Scientist: The target is the bacterial small ribosomal subunit protein bS6: MNKYELALVVNAKIEDDARAAVVEKAKEYVTRAGGTITEVEEWGKKKLAYEIQKMSEGFFYFIQFDASASAPAQIEHKVRIMDNVLRFLCVRKDEA

The starting antibody Fv, numbered sequentially along each chain, is: VH: EVTLKESGPALVKPTQTLTLTCTFSGFSLSNGHYLIGWIRQPPGKALEWLANIDYRDKKYYNPSLKNRLTISKDTSKNQVVLTMTNMDPVDTATYYCARINLLSIDVWGQGTMVTVSS VL: DIQMTQSPSSLSASVGDRVTITCLASEDIDMMLAWYQQKPGKAPKLLIYAGTRLYSGVPSRFSGSGSGTDYTLTISSLQPEDFATYYCQQQYYDSLTFGGGTKVEIK

Backbone model:
Amino acid sequence: MNKYELALVVNAKIEDDARAAVVEKAKEYVTRAGGTITEVEEWGKKKLAYEIQKMSEGFFYFIQFDASASAPAQIEHKVRIMDNVLRFLCVRKDEA
Amino acid sequence: EVTLKESGPALVKPTQTLTLTCTFSGFSLSNGHYLIGWIRQPPGKALEWLANIDYRDKKYYNPSLKNRLTISKDTSKNQVVLTMTNMDPVDTATYYCARINLLSIDVWGQGTMVTVSS
Amino acid sequence: DIQMTQSPSSLSASVGDRVTITCLASEDIDMMLAWYQQKPGKAPKLLIYAGTRLYSGVPSRFSGSGSGTDYTLTISSLQPEDFATYYCQQQYYDSLTFGGGTKVEIK
Repeated sequence: MNKYELALVVNAKIEDDARAAVVEKAKEYVTRAGGTITEVEEWGKKKLAYEIQKMSEGFFYFIQFDASASAPAQIEHKVRIMDNVLRFLCVRKDEA
Repeated sequence: EVTLKESGPALVKPTQTLTLTCTFSGFSLSNGHYLIGWIRQPPGKALEWLANIDYRDKKYYNPSLKNRLTISKDTSKNQVVLTMTNMDPVDTATYYCARINLLSIDVWGQGTMVTVSS
Repeated sequence: DIQMTQSPSSLSASVGDRVTITCLASEDIDMMLAWYQQKPGKAPKLLIYAGTRLYSGVPSRFSGSGSGTDYTLTISSLQPEDFATYYCQQQYYDSLTFGGGTKVEIK
């Protein structure tokens, strides 16, 4: 079991309820891949250095989870096609 | 495995145009999560960012050098090309190709040393 | 254009020492800061992203802290393999800038 962090940037122009649903769906993909969520950190709305789909801002979330080595690929596959996810990044946090 | 490899001449004469190619593998630009960029480092000196390119061909240049720089890509070959005109001995440096994600430069090539001298 | 000022420019320390390197941005960069380690003759390697977040494979003796304009890289117990030059870099704007570097020498 390894420690991971999924960074999400969510579309800033959708309603608060829709944004919350995007985050809940991403968390669902983590648990479906066998992951156990340990923390969710919210940065709120932040400037994007590089525009994405003409968006200059996005809402940042960091989902920390424990999972097997096969989980990141499964999660990334699902998250990549999600509506309203502008960017994501999955980083392994534990091991050199 | 993610890799980036720089290729180009090791020696360039003053006033000539430098062309460097970055060949990358193990990831795709087409999904919009990464940019490819160039950073240089003169011997014994600090890192200096030169240019980035994203999946839509949007280009970003260091303002102090933008009149001398052109960045382009050929997605079918997994290549990014940097051209720098009017080379001068002060441009002698190691040139790095790099992958940029939303928060950082997470993968660097090994770099290629370019010497500008007559 | 954001200026990134690192201090000190160089330092010497003994194995086991706590080492602190600072990076000052000329304006608020809202945690959009990364730290890199570069050993002689090698490409830089990412250590810290988003101001405080440890990148994969980086030893836990490294940590990042700070906010706004003031950021710090700390090595809690310096090891011989930590001889390197360290750079901060802002990614708040699309025109990336690096600090001038801090060379860490082991006594």

All structures here are modeled, so every statement about binding is a prediction rather than a measurement.

What happens in the first step, with heavy-chain Y34F and light-chain M32F?

Colleague: Predicted binding is improved, and the pair becomes the incumbent, the design that the next step builds on. Heavy-chain position 34 has no steady target contact before or after. Light-chain F32, in CDR-L1, lies against target W43, K46 and F60, as the methionine did. A rigid ring may fit those aromatic neighbors better, though this step alone cannot separate the substitutions.

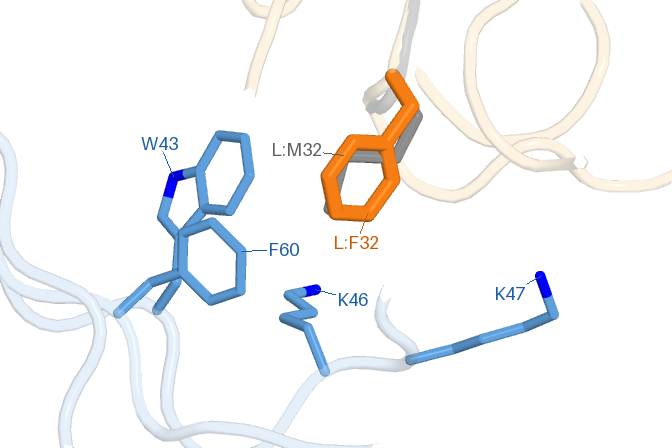
Light-chain M32F is shown with the old side chain in gray, the new one in orange, and target W43, K46, K47 and F60 in blue. The close-ups each come from a single predicted structure, whose polar contacts are dashed; the text goes by what most predictions agree on, which may be fewer bonds.

Scientist: What about heavy-chain L102D, in CDR-H3?

Colleague: Computed binding goes down, so the incumbent stays. The leucine touches target V9, F60, R87 and F88, while aspartate keeps only R87, forming a salt bridge. Heavy-chain I100 gains contact with target Y50, but neither gain seems to repay the cost of putting a charge in a largely hydrophobic patch.

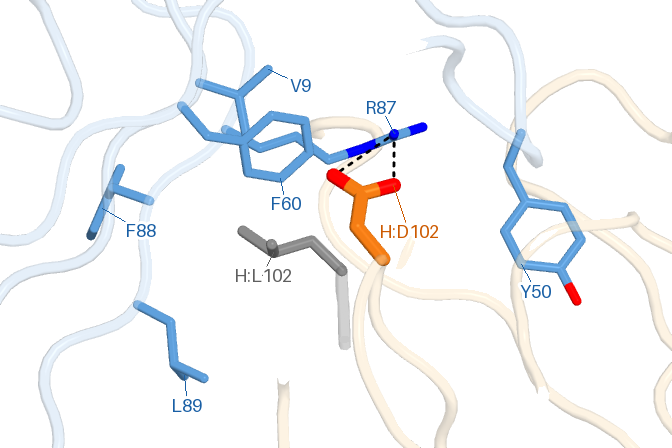
Heavy-chain L102D is shown with target V9, F60, R87 and F88.

Scientist: How does heavy-chain H33N fare in CDR-H1?

Colleague: It improves predicted binding and is carried forward. Histidine rests against target R87 and hydrogen-bonds to the backbone of L86. Asparagine instead contacts target F88 and bonds to its backbone. The smaller amide may have better hydrogen-bond geometry here, enough to outweigh heavy-chain L102 losing contact with target V9.

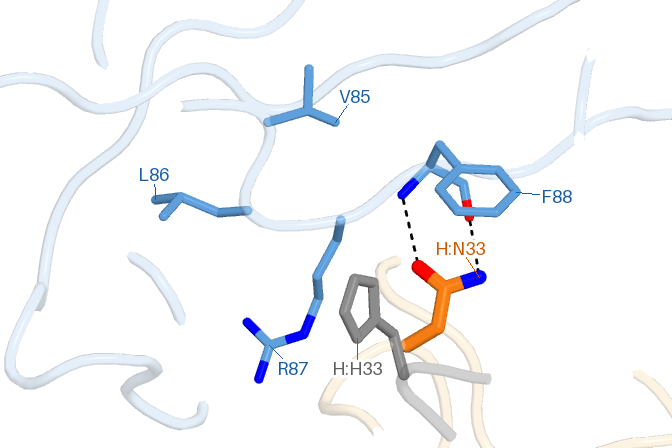
Heavy-chain H33N appears beside target L86, R87 and F88.

Scientist: And heavy-chain L35A, in the same loop?

Colleague: Predicted binding is sharply reduced, and leucine stays. It lies against target Y50, whereas alanine makes no lasting contact and probably leaves that ring poorly covered. Heavy-chain N33 also loses its bond to the target F88 backbone, although heavy-chain L102 regains target V9.

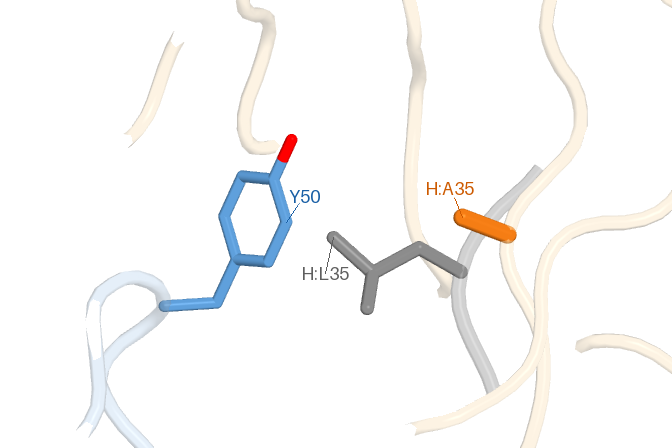
Heavy-chain L35A is drawn with target Y50.

Scientist: What comes of pairing heavy-chain I100L and L102I in CDR-H3?

Colleague: Predicted binding is essentially unchanged, and neither is kept. Either residue at heavy-chain position 100 only grazes target Y50. Heavy-chain I102 retains target F60 and R87 but gives up the leucine's contacts with F88 and L89. Remaining hydrophobic may be why it is tolerated where aspartate is not.

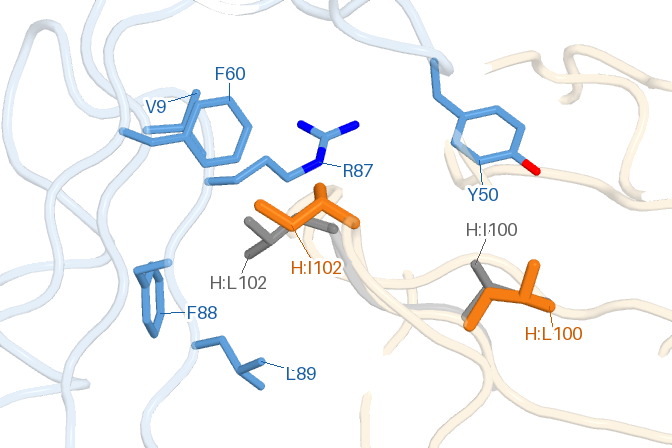
Heavy-chain I100L and L102I are shown with target Y50, F60, R87, F88 and L89.

Scientist: Between those positions, what does heavy-chain N101T do?

Colleague: It reduces predicted binding and is dropped. Both asparagine and threonine touch target L89, and light-chain S56 even gains packing against target R92. The contacts do not explain this loss.

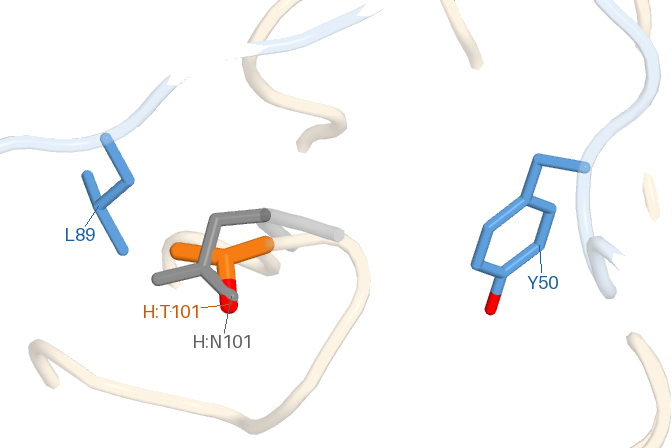
Heavy-chain N101T appears with target Y50 and L89.

Scientist: Suppose heavy-chain L35V comes with light-chain Y92D, in CDR-L3?

Colleague: Computed binding goes down steeply, and the incumbent stands. Valine, like alanine, fails to hold target Y50. Light-chain Y92 rests on target K47 and bonds to it through its own backbone, while aspartate touches target A49 instead. Contacts shift elsewhere too: light-chain Y93 gains target Y50, for example, and heavy-chain L103 loses target W43. Either substitution could be responsible, though the alanine result makes the shorter heavy-chain residue a suspect.

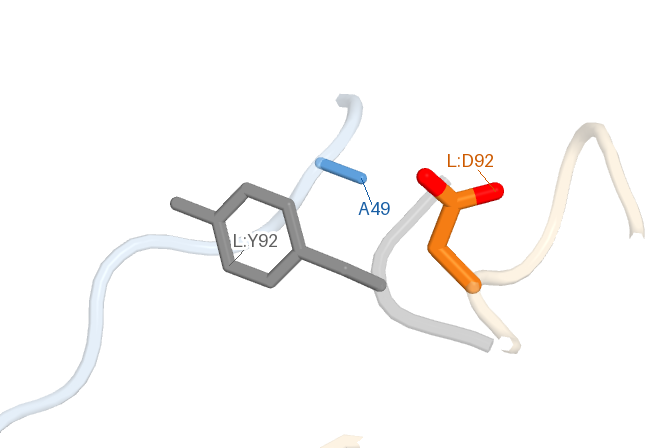
Light-chain Y92D is shown near target A49, with the old binder superimposed on the new pose.

Scientist: What happens with heavy-chain L102F?

Colleague: Computed binding goes up, giving a new incumbent. Phenylalanine keeps the leucine's contacts with target F60, R87, F88 and L89 and extends to A7 and V9. The larger nonpolar side chain probably covers this patch of the target's sheet more completely.

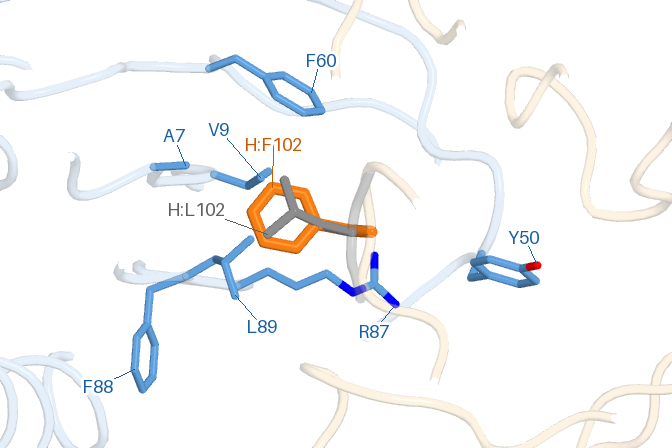
Heavy-chain L102F is drawn among target A7, V9, F60, R87, F88 and L89.

Scientist: And heavy-chain L35Q on that background?

Colleague: Predicted binding is reduced, so leucine remains. Glutamine still reaches target Y50, but heavy-chain F102 loses target A7. The loss is milder than with alanine, suggesting that reach matters but that a polar amide suits the tyrosine ring less well than leucine does.

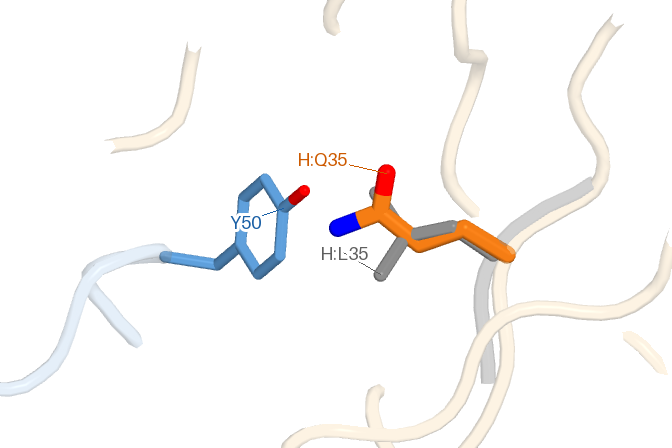
Heavy-chain L35Q appears beside target Y50.

Scientist: What does heavy-chain N31Q do in CDR-H1?

Colleague: It leaves predicted binding about the same and is not adopted. Asparagine only brushes R80, on a target helix, while the longer glutamine settles against it. That extra contact apparently adds little.

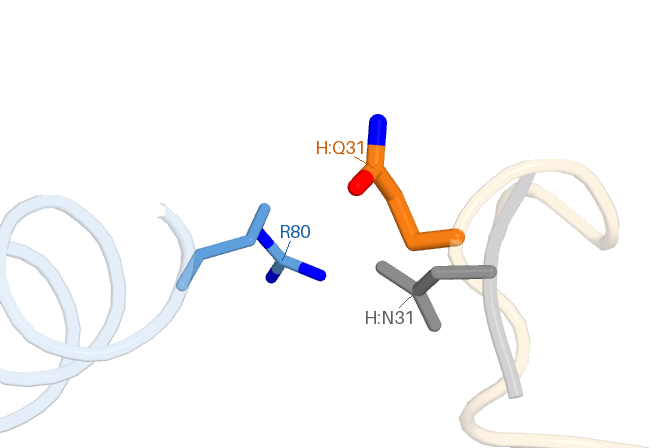
Heavy-chain N31Q is shown with target R80.

Scientist: How about light-chain Y93E, in CDR-L3?

Colleague: Computed binding holds level, and the incumbent keeps tyrosine. Its ring lies against target K47, whereas glutamate only skims K47 and A49, forming no salt bridge despite the nearby lysine. The ring's contact seems dispensable.

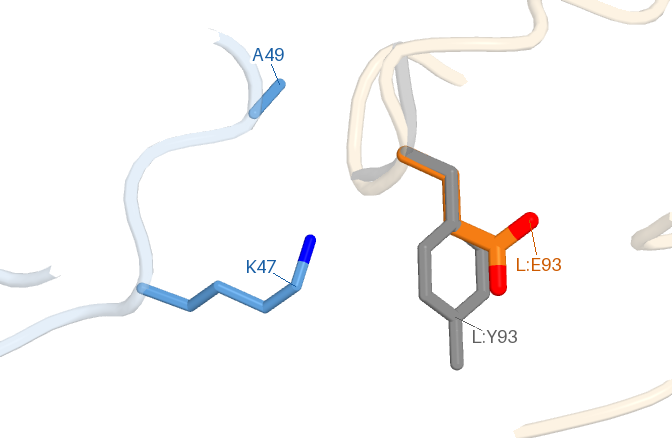
Light-chain Y93E is drawn with target K47 and A49.

Scientist: What if the substitution is heavy-chain N31D?

Colleague: Predicted binding is again unchanged, so asparagine stays. Aspartate turns a marginal contact with target R80 into a salt bridge, while heavy-chain R56 loses its hydrogen bond to the target E51 backbone. These may cancel, or the bridge may barely repay the cost of taking water away from the charges.

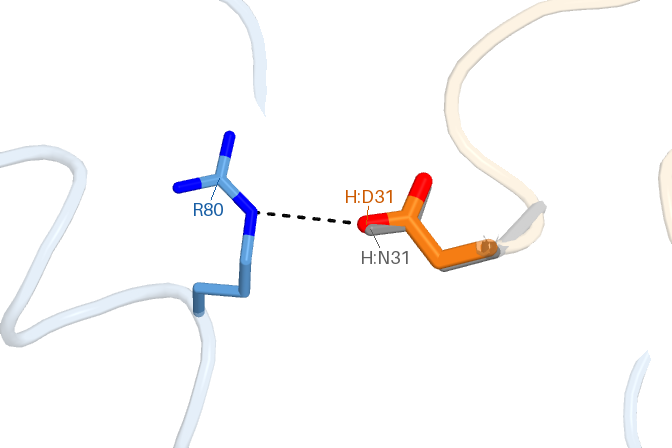
Heavy-chain N31D appears with target R80.

Scientist: What follows from light-chain D30W and R53K together?

Colleague: There is no real change in predicted binding, and neither is carried forward. In CDR-L1, tryptophan trades the aspartate's packing and salt bridge with target K46 for glancing contacts with W43 and K46. In CDR-L2, lysine preserves the arginine's salt bridges to target E5 and E41 and its packing against E5 and F62. Heavy-chain L103 loses target W43. Either positive residue seems to serve, and the bridge to target K46 may be expendable, unless the substitutions offset each other.

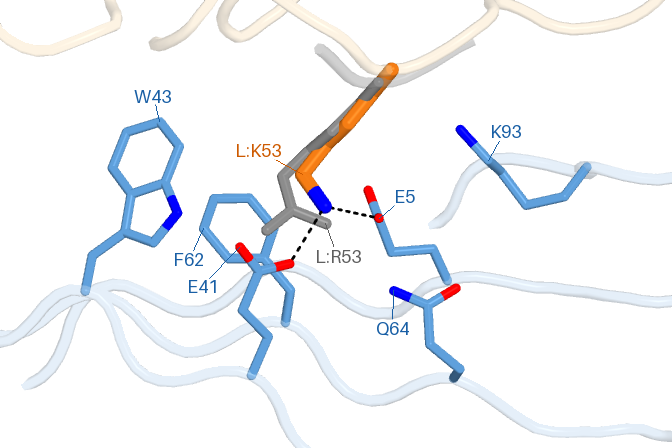
Light-chain R53K is shown with target E5, E41, W43 and F62.

Scientist: And next door, light-chain L54W?

Colleague: Computed binding stays about where it is, as does the incumbent. Both residues bond to target K93 through their own backbone. Tryptophan adds packing against that lysine and a hydrogen bond to its backbone, so the contacts leave the lack of gain unexplained.

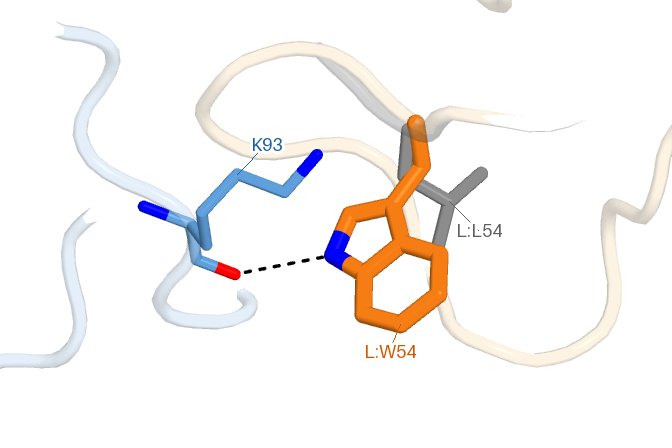
Light-chain L54W is drawn beside target K93.

Scientist: How does a step with heavy-chain N52Y and light-chain S56V turn out?

Colleague: The pair reduces predicted binding and is set aside. In CDR-H2, the asparagine hydrogen-bonds to target Y50, which tyrosine hardly contacts. In CDR-L2, the serine bonds to the target R92 backbone, while valine offers only packing. Heavy-chain R56 also loses its bond to target E51, heavy-chain L103 loses target W43, and light-chain D94 loses target Y50. Removing small hydrogen-bonding groups is a plausible cause, but neither substitution is isolated.

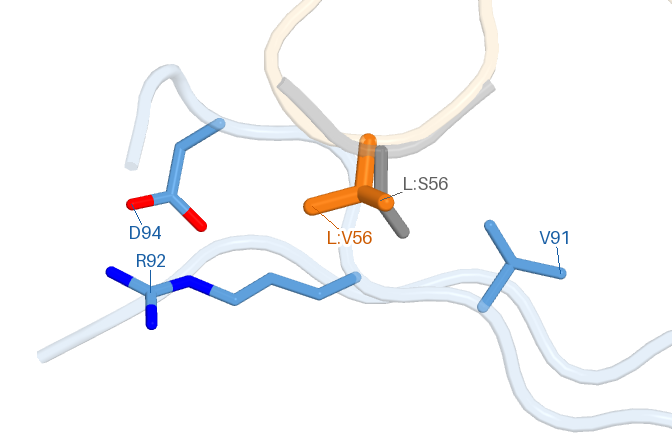
Light-chain S56V appears with target V91, R92 and D94.

Scientist: What about heavy-chain F34Y, which restores the starting residue?

Colleague: Predicted binding is unchanged, and phenylalanine stays. In the incumbent it now rests against target L89, which tyrosine scarcely touches. Since the reversal matters so little, light-chain M32F probably supplies the first step's gain, although the surrounding design has since changed.

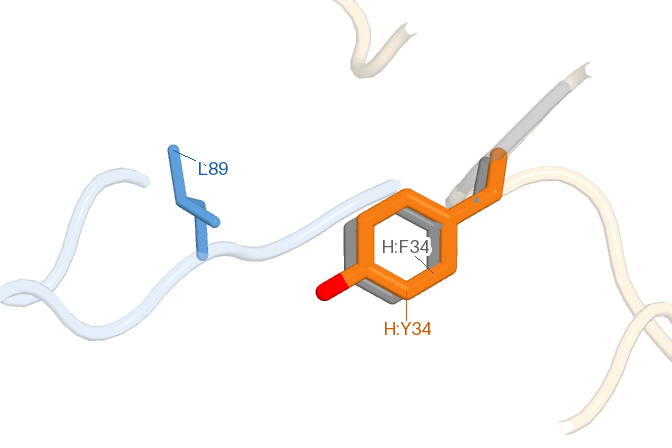
Heavy-chain F34Y is shown beside target L89.

Scientist: What do heavy-chain N33M and F102W do together?

Colleague: Computed binding goes down, so both are discarded. Methionine touches target F88 but lacks the asparagine's bond to its backbone. Tryptophan keeps all the phenylalanine's partners and bonds to that backbone itself. Light-chain Q91 gains target Y50, but heavy-chain G32 loses its backbone bond to target R87, and heavy-chain L103 loses target W43 and F62. The bulkier ring may displace its neighbors, though the methionine could equally be responsible.

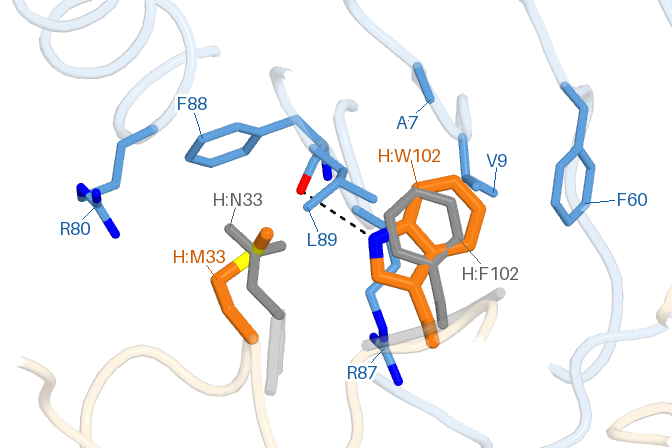
Heavy-chain N33M and F102W are drawn with target A7, V9, F60, R87, F88 and L89.

Scientist: And heavy-chain L103A, in CDR-H3?

Colleague: Predicted binding is greatly reduced, and leucine is retained. It sits against target W43 and F62, whereas alanine merely grazes R87. Hydrogen bonds from heavy-chain G32, N52 and R56 to target R87, Y50 and E51, respectively, also disappear. New contacts from heavy-chain N101 and light-chain Y49 do not compensate. The leucine probably both covers the aromatic patch and helps seat the neighboring loops.

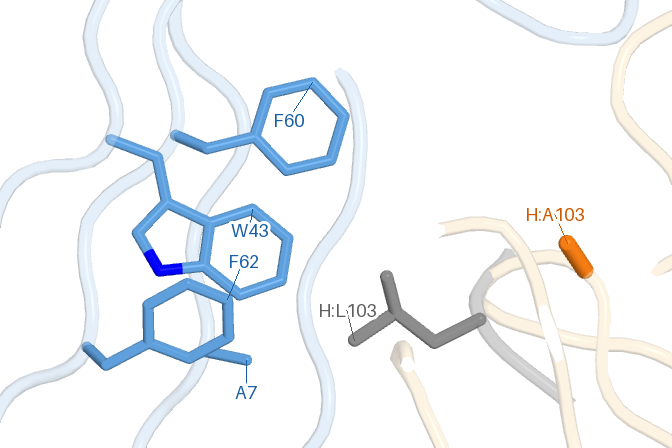
Heavy-chain L103A appears with target A7, W43, F60 and F62.

Scientist: Which design comes out best overall?

Colleague: The incumbent carrying heavy-chain H33N, Y34F and L102F with light-chain M32F. Its predicted binding is greatly improved over the start, and its interface is modeled with confidence. Its sequence is: VH: EVTLKESGPALVKPTQTLTLTCTFSGFSLSNGNFLIGWIRQPPGKALEWLANIDYRDKKYYNPSLKNRLTISKDTSKNQVVLTMTNMDPVDTATYYCARINFLSIDVWGQGTMVTVSS VL: DIQMTQSPSSLSASVGDRVTITCLASEDIDMFLAWYQQKPGKAPKLLIYAGTRLYSGVPSRFSGSGSGTDYTLTISSLQPEDFATYYCQQQYYDSLTFGGGTKVEIK

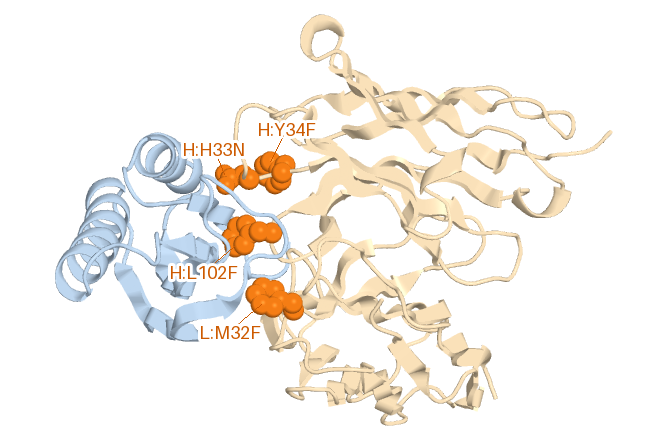
The whole final complex is shown with the target in pale blue, the binder in pale orange, and the side chains that differ from the start as orange spheres.

Scientist: So what does this target want from a binder?

Colleague: The predictions favor well-fitted hydrophobic cover of its sheet. That means phenylalanine at heavy-chain 102 over target A7, V9, F60 and R87 through L89, leucine at heavy-chain 103 against target W43 and F62, and probably phenylalanine at light-chain 32 beside target W43 and F60. The target's loop residue Y50 is best served by leucine at heavy-chain 35.

Around that core, they favor small polar residues: asparagine at heavy-chain 33 for the target F88 backbone, asparagine over threonine at heavy-chain 101 and, less certainly, the hydrogen bonds of heavy-chain N52 and light-chain S56.

They argue against shortening either key leucine, making heavy-chain 35 polar or putting a negative charge at heavy-chain 102, where tryptophan also has no demonstrated advantage. Extra contacts with target R80 or K93 bring no predicted gain, so a new contact does not by itself make a better design.